Nanobody design against a DUF2218 domain-containing protein

The surface this nanobody covers is a mostly helical face of a DUF2218 domain-containing protein from Alphaproteobacteria, where basic side chains mingle with histidines and aromatic rings. All structures and binding outcomes here are computed, and none has been tested by experiment.

Target: MTKTIATVPTEHGWKYVQQLCKHWSHKLEVDLGDQKGTVKFDNAIAVMTCDEAGLTVTIEAESEDLLERFKGVVSSHLDRFAFREAPLPFDWKPA

Starting nanobody: QVQLVESGGGLVQPGGRLRLSCAASGFTSSIHLMQWYRQSPGTERELVAAIVAEENSTDYGDSVKGRFTISRDNAKTTVYLEMNSLKPEDTATYYCSALAPIGFYWGRGTQVTVSS

A model of the two together, with the target as the first chain:
Amino acid sequence: MTKTIATVPTEHGWKYVQQLCKHWSHKLEVDLGDQKGTVKFDNAIAVMTCDEAGLTVTIEAESEDLLERFKGVVSSHLDRFAFREAPLPFDWKPA
Amino acid sequence: QVQLVESGGGLVQPGGRLRLSCAASGFTSSIHLMQWYRQSPGTERELVAAIVAEENSTDYGDSVKGRFTISRDNAKTTVYLEMNSLKPEDTATYYCSALAPIGFYWGRGTQVTVSS
Repeated sequence: MTKTIATVPTEHGWKYVQQLCKHWSHKLEVDLGDQKGTVKFDNAIAVMTCDEAGLTVTIEAESEDLLERFKGVVSSHLDRFAFREAPLPFDWKPA
Repeated sequence: QVQLVESGGGLVQPGGRLRLSCAASGFTSSIHLMQWYRQSPGTERELVAAIVAEENSTDYGDSVKGRFTISRDNAKTTVYLEMNSLKPEDTATYYCSALAPIGFYWGRGTQVTVSS
């Protein structure tokens, strides 16, 4: 499986994670914990965590094509909630 | 099936006002985020206003802040954009948008033209 990680320096990350997880909870399996949201897609998992460094997103997918797709899905949906500071500077790295 | 239908566009003189409506149908759950975007020829779509349902909180693009107001009806099925003190720079196609699970829903747009 393939995996990627990005950290975005934002003071509002936890707000975006909560909003996005609530949005997806109607259709997807979502686990929302303390400063952490986990979302299960078909053939991929996204984990979003928040701390003093900002918002960290980890995506694990079954293929490179799926990984690229879900990088786009997660970043575009976060950008919608983060519209005052979008586009968020996702710097995706191999994990 | 989800549909977003905009209405209320038209031709108006500078300093005028318009009210846009976005009728939402086919949603199986509460709509958490509704946004208005606009696009002029030769430009990218630009965010105009957003409303987050749970908090009934709103926000605006800098160029329209203080002139435009986004709101929802009590049934939360229609979103409005009140546009006051319109300027020629506000001329654009205005689109309503909402989140989908993987992508986004968009209306077809309504034209607003501000010209003397």

Numbering runs sequentially along each chain, without an antibody numbering scheme. Substitutions are always in the binder, and each design is made from and compared with the incumbent, the best design so far.

1. Is predicted binding enhanced by S29T/F104P? No, it is greatly diminished, and no reliable complex emerges. In the starting design, CDR1 Ser29 rests on target His26, and CDR3 Phe104 covers target Ser76, His77 and Arg80. Proline removes that broad ring and restricts the backbone, a plausible cause, though the substitutions are not tested separately.

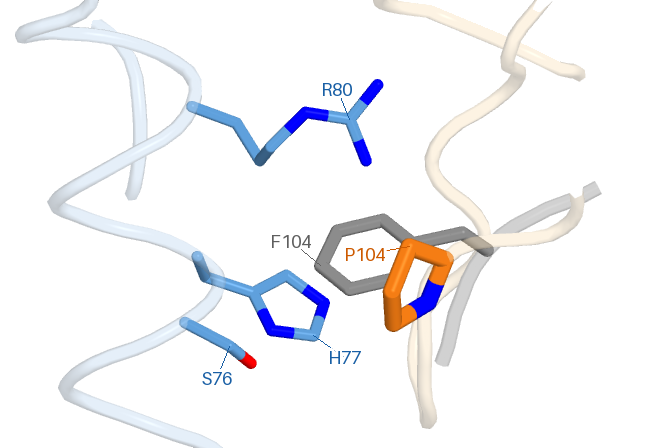
F104P near target Ser76, His77 and Arg80, with the old side chain gray, the new one orange and target residues blue. Dashes in these pictures mark polar contacts in a single prediction; the text counts only contacts that most of the models share.

2. Is the A50S/E54Y variant predicted to bind more tightly than the incumbent? No, binding is essentially unchanged. In CDR2, Ser50 meets target Phe83 as alanine did. Tyr54 gives up a salt bridge to target Lys22 but still lies against it and hydrogen-bonds to the backbone of target Gln19. New contacts from binder Val52 and Glu55 may help even the trade. The starting design stays.

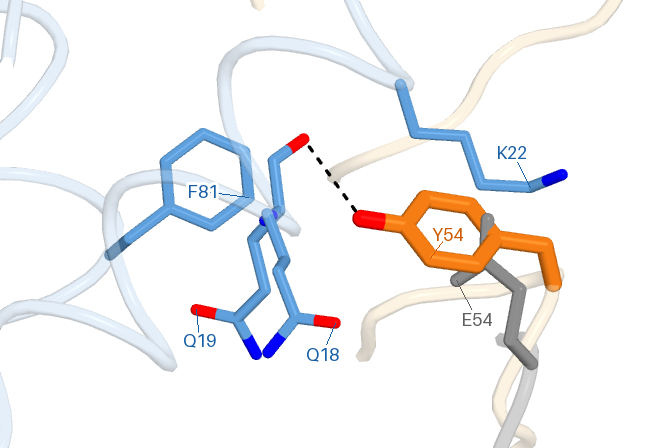
E54Y beside target Gln19 and Lys22.

3. Say we introduce A100G/P101V: gain, loss or no real change in predicted binding? A gain, and both substitutions carry forward. In CDR3, Gly100 keeps the backbone hydrogen bonds to target His23 and His77. Val101 retains proline's contacts with target Trp24 and Lys27, reaches Leu28 and adds a backbone bond to His77. Unlike proline, valine has an amide hydrogen to donate, which may help the loop settle.

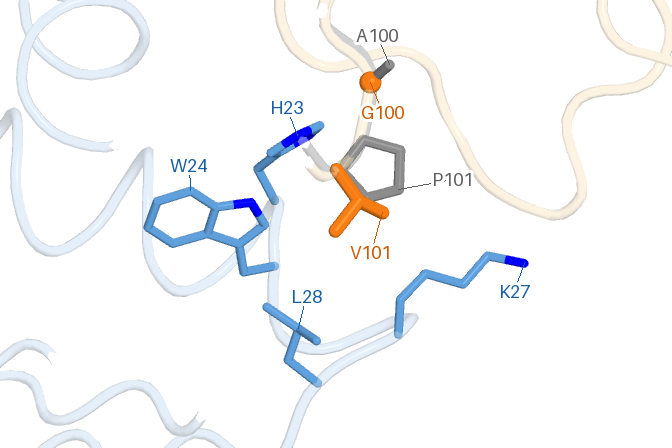
A100G/P101V near target His23, Trp24, Lys27 and Leu28.

4. Does E55G/G100A/G103P enhance modelled binding? No, it is sharply diminished. CDR2 position 55 loses its hydrogen bond to target Gln19, Ala100 bonds to target His23 but not His77, and CDR3 Pro103 makes no lasting contact. Alanine managed both bonds in the starting design, so its methyl group alone is an unlikely explanation; the proline may distort the loop.

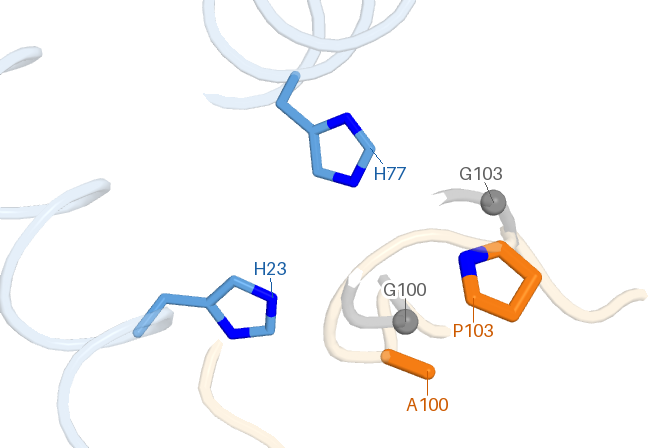
G100A/G103P with target His23 and His77.

5. Should S29D/V101S/G103R bind more tightly than the incumbent? No, predicted binding is weaker. Ser101 keeps target Trp24 and Lys27 but loses Leu28 and the backbone bond to His77, suggesting that valine's nonpolar bulk helps seat the loop. Asp29 leaves target His26 and only grazes Lys27, while Arg103 finds no stable partner.

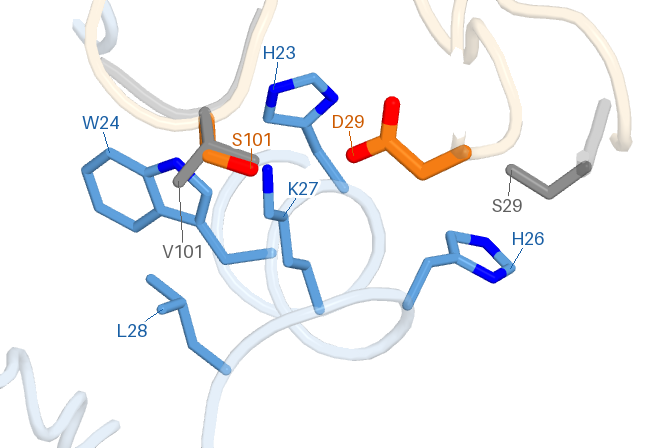
S29D/V101S near target Trp24, His26, Lys27 and Leu28.

6. With S29G/S97R, is the prediction a gain, a loss or no real change? A large loss, with no dependable binding arrangement. Glycine strips away the side chain touching target His26. At the CDR3 base, Ser97 hydrogen-bonds to target Arg80, so an arginine there probably brings both crowding and charge repulsion.

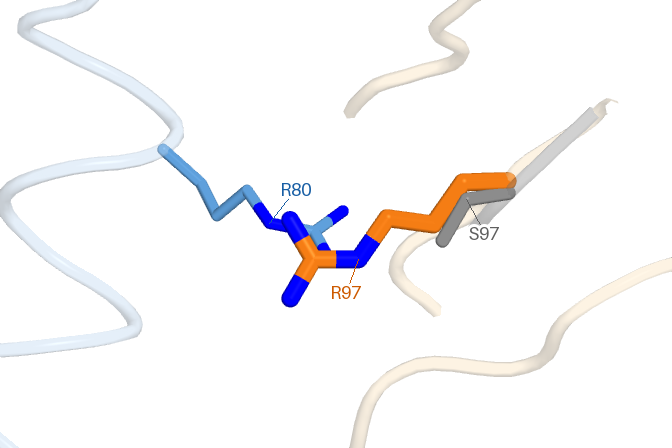
S97R overlaid on the earlier design's pose beside target Arg80.

7. Is computed binding enhanced by S57E/I102L? Yes, and this becomes the incumbent. CDR2 Ser57 only brushes target Phe83 and Arg84, whereas Glu57 forms a salt bridge with target Lys15 and a hydrogen bond to Gln19. In CDR3, Leu102 meets target Phe41 and Val73 as isoleucine did. The new charge pair is an appealing explanation, but leucine's shape may also contribute.

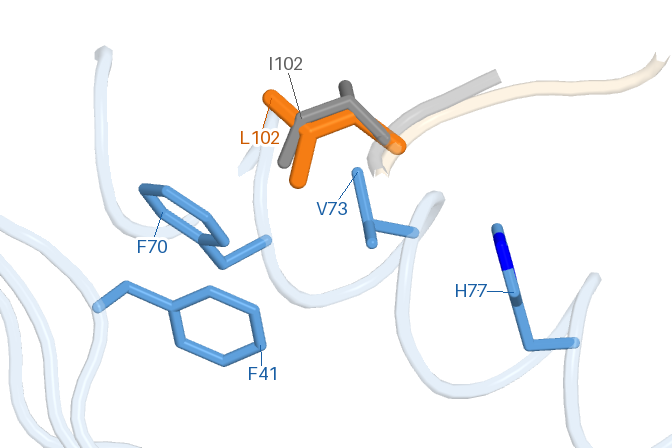
I102L near target Phe41, Phe70, Val73 and His77.

8. Is L33F/S97D/L99K expected to bind more tightly? No, far more weakly, and the complex cannot be placed reliably. CDR1 Leu33 and CDR3 Leu99 both press on target Arg80 and Phe81, with Leu99 also reaching His23 and His77. Phenylalanine may overfill this space, and lysine brings positive charge near Arg80. Asp97 could in principle pair with that arginine, but its own effect is unknown.

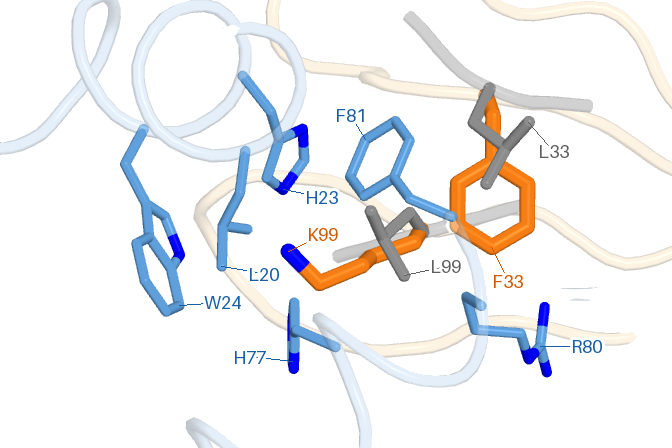
L33F/L99K overlaid on the earlier design's pose near target His23, His77, Arg80 and Phe81.

9. Suppose we make E57D/G100P: does predicted binding rise, fall or hold? It falls steeply. The shorter Asp57 still pairs with target Lys15 but misses Gln19. Pro100, lacking an amide hydrogen, keeps the backbone bond to target His23 and loses the one to His77. Binder Leu102 also leaves target Phe41, suggesting a wider disturbance of CDR3.

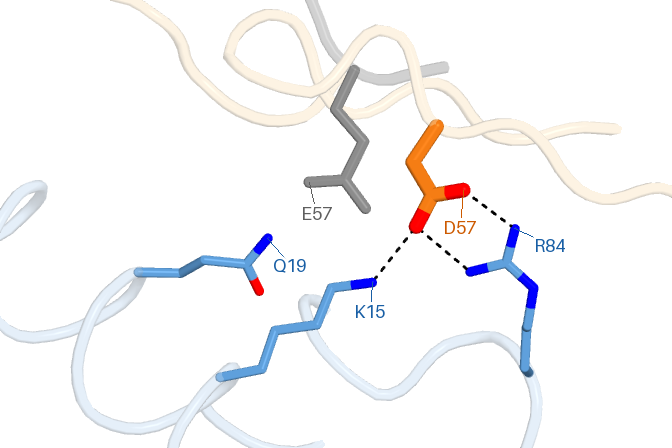
E57D with target Lys15, Gln19 and Arg84.

10. Does S29F/E54D/G103D enhance predicted binding? No, it is diminished. Asp54 loses the salt bridge to target Lys22, perhaps because it is a carbon shorter than glutamate. Phe29 makes no lasting contact, and neighboring binder Thr28 loses its hydrogen bond to target Lys27. Asp103 skims target His77, much as glycine did.

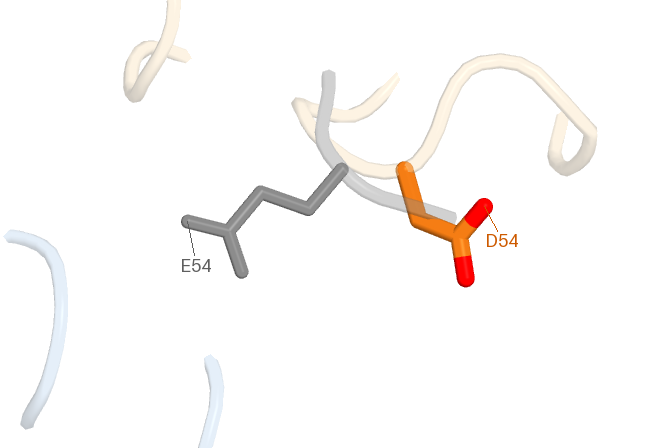
E54D, with the old binder overlaid on the new pose and no target residue close enough to draw.

11. Does L99H/G100S bind more tightly in the model? No, more weakly. His99 touches the same four target residues as leucine, and Ser100 keeps both backbone bonds. Nearby, though, binder Val101 loses its bond to target His77 as Gly103 gains one, and Thr28 releases target Lys27. A polar ring may fit this partly aromatic site less well than leucine.

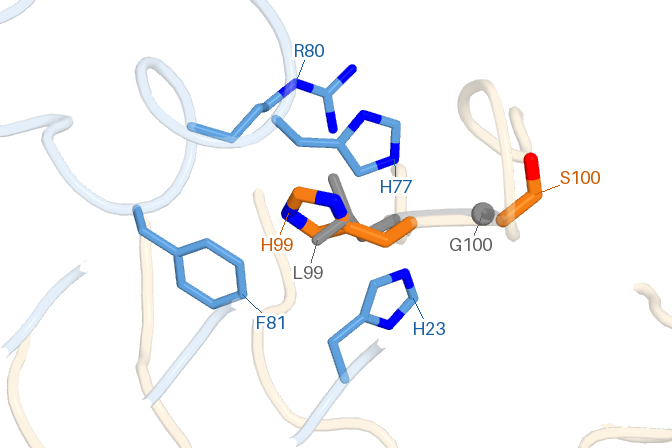
L99H/G100S among target His23, His77, Arg80 and Phe81.

12. Say we introduce S97T/L102I/F104M: a predicted gain, loss or no real change? A loss. Thr97 keeps the hydrogen bond to target Arg80 and also packs against it. Ile102 still meets target Phe41 and Val73, and Met104 retains Ser76, His77 and Arg80. These contacts do not explain the decline.

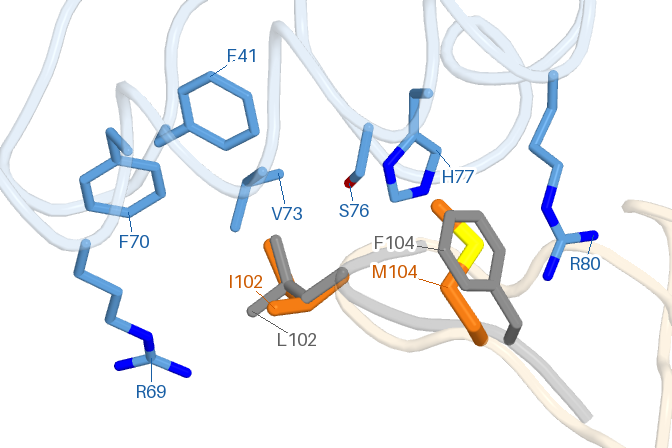
L102I/F104M near target Phe41, Val73, Ser76, His77 and Arg80.

13. Is modelled binding enhanced by L33R/V52F/E57P? No, it is greatly diminished, leaving no trustworthy pose. Arginine puts positive charge where Leu33 lay against target Arg80 and Phe81. Proline removes the acid that paired with target Lys15, and phenylalanine adds bulk where CDR2 Val52 only skirted target Gln19. Any of these could contribute.

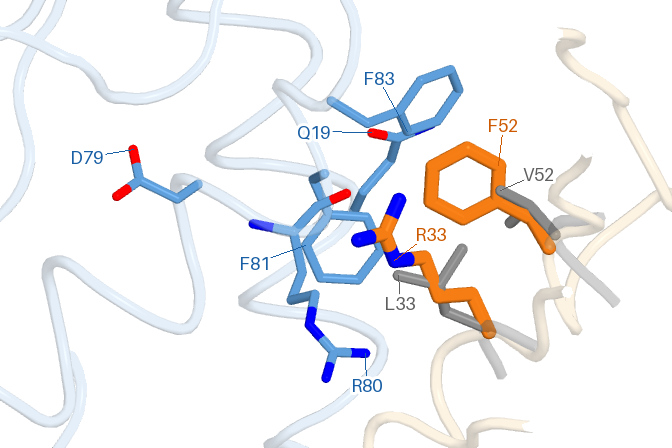
L33R/V52F overlaid on the earlier design's pose near target Gln19, Arg80 and Phe81.

14. Is H32Y/G103D/F104I predicted to bind more tightly than the incumbent? Yes, and all three substitutions carry forward. CDR1 His32 touches target His23 and hydrogen-bonds to His26; Tyr32 gives up that bond but spreads across target Gln19, Lys22, His23 and Phe81. Asp103 remains marginal, while Ile104 keeps target Ser76 and Arg80 and drops His77. The tyrosine's wider packing is a likely contributor, though no variant isolates it.

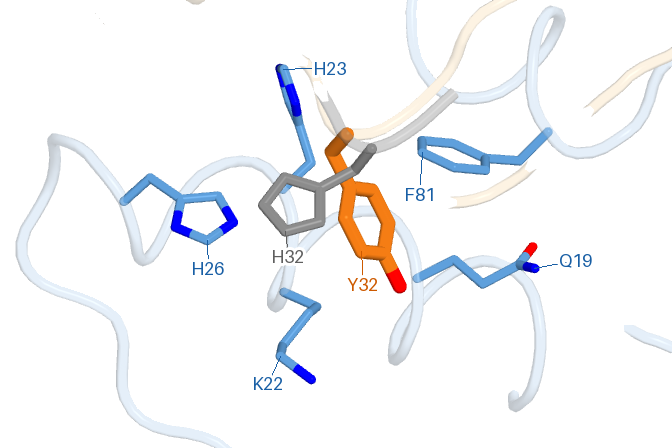
H32Y among target Gln19, Lys22, His23, His26 and Phe81.

15. With E54Y/L99V, is the forecast a gain, a loss or no real change? A loss. Tyr54 exchanges the salt bridge to target Lys22 for contact with His26. The shorter Val99 keeps target His23, His77 and Arg80 but no longer reaches Phe81. Either lost contact could matter.

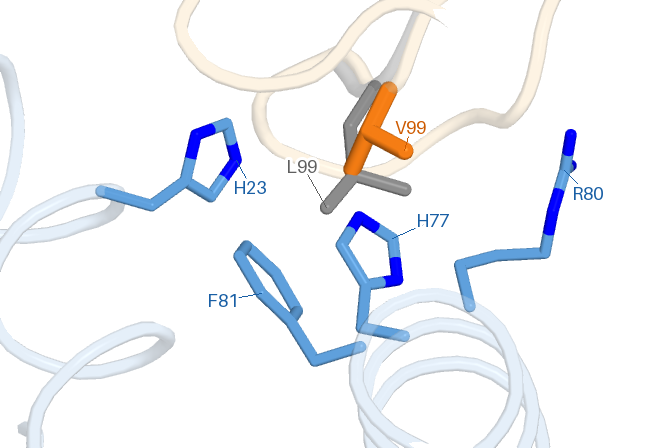
L99V near target His23, His77, Arg80 and Phe81.

16. Does V52S/E54Y enhance predicted binding? No, it is diminished. Ser52 loses valine's faint touch on target Gln19, and Tyr54 abandons target Lys22 without finding another partner. In design 2, tyrosine stayed against Lys22 and the outcome was neutral, so its cost appears to depend on the surrounding residues.

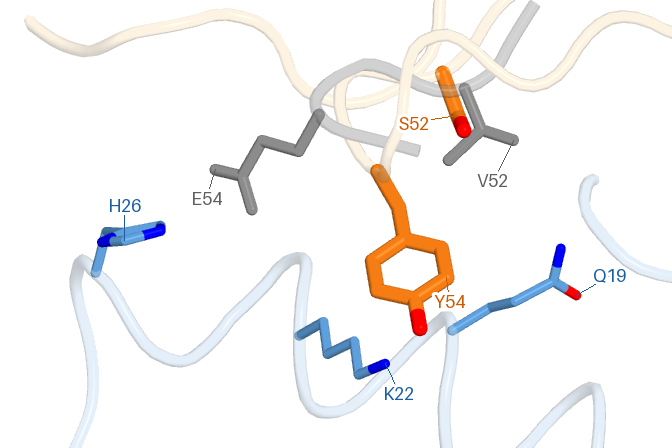
V52S/E54Y with target Gln19, Lys22 and His26.

The best design overall is design 14, which carries H32Y/S57E/A100G/P101V/I102L/G103D/F104I. Its predicted binding is far better than that of the starting nanobody, and its interface is modelled with confidence.

Final nanobody: QVQLVESGGGLVQPGGRLRLSCAASGFTSSIYLMQWYRQSPGTERELVAAIVAEENETDYGDSVKGRFTISRDNAKTTVYLEMNSLKPEDTATYYCSALGVLDIYWGRGTQVTVSS

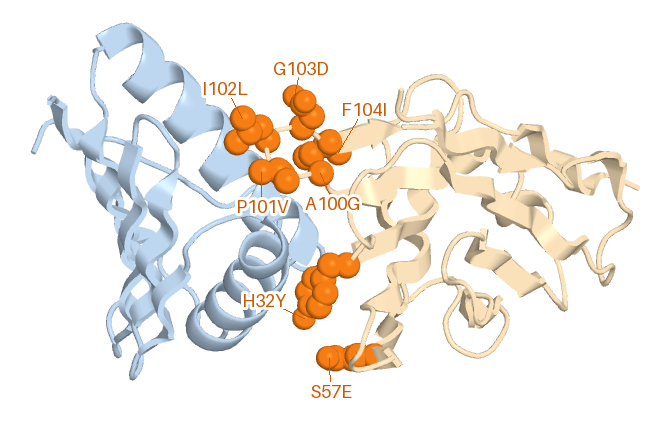
The whole final complex, with the target pale blue, the binder pale orange and side chains that differ from the start as orange spheres.

What does this target want from a binder? The predictions favor leucines at binder positions 33 and 99 against target Arg80 and Phe81, with binder Gln35, Tyr37 and a small Ser97 hydrogen-bonding to Arg80. Tyrosine at 32 covers the adjoining patch around target His23. In CDR3, they favor glycine at 100 and valine at 101, whose backbones bond to target His23, Trp24 and His77, plus nonpolar side chains at 102 and 104.

Around this core, the predictions favor acids facing the target's basic residues: binder Glu54 and Glu55 at Lys22, Glu57 at Lys15, and Asp59 and Asp62 at Arg84. They disfavor designs that put positive charge near target Arg80, shorten the glutamates at binder 54 or 57, replace Leu99, or introduce proline at 57, 100, 103 or 104. Because every design combines substitutions, these preferences remain inferences about individual positions.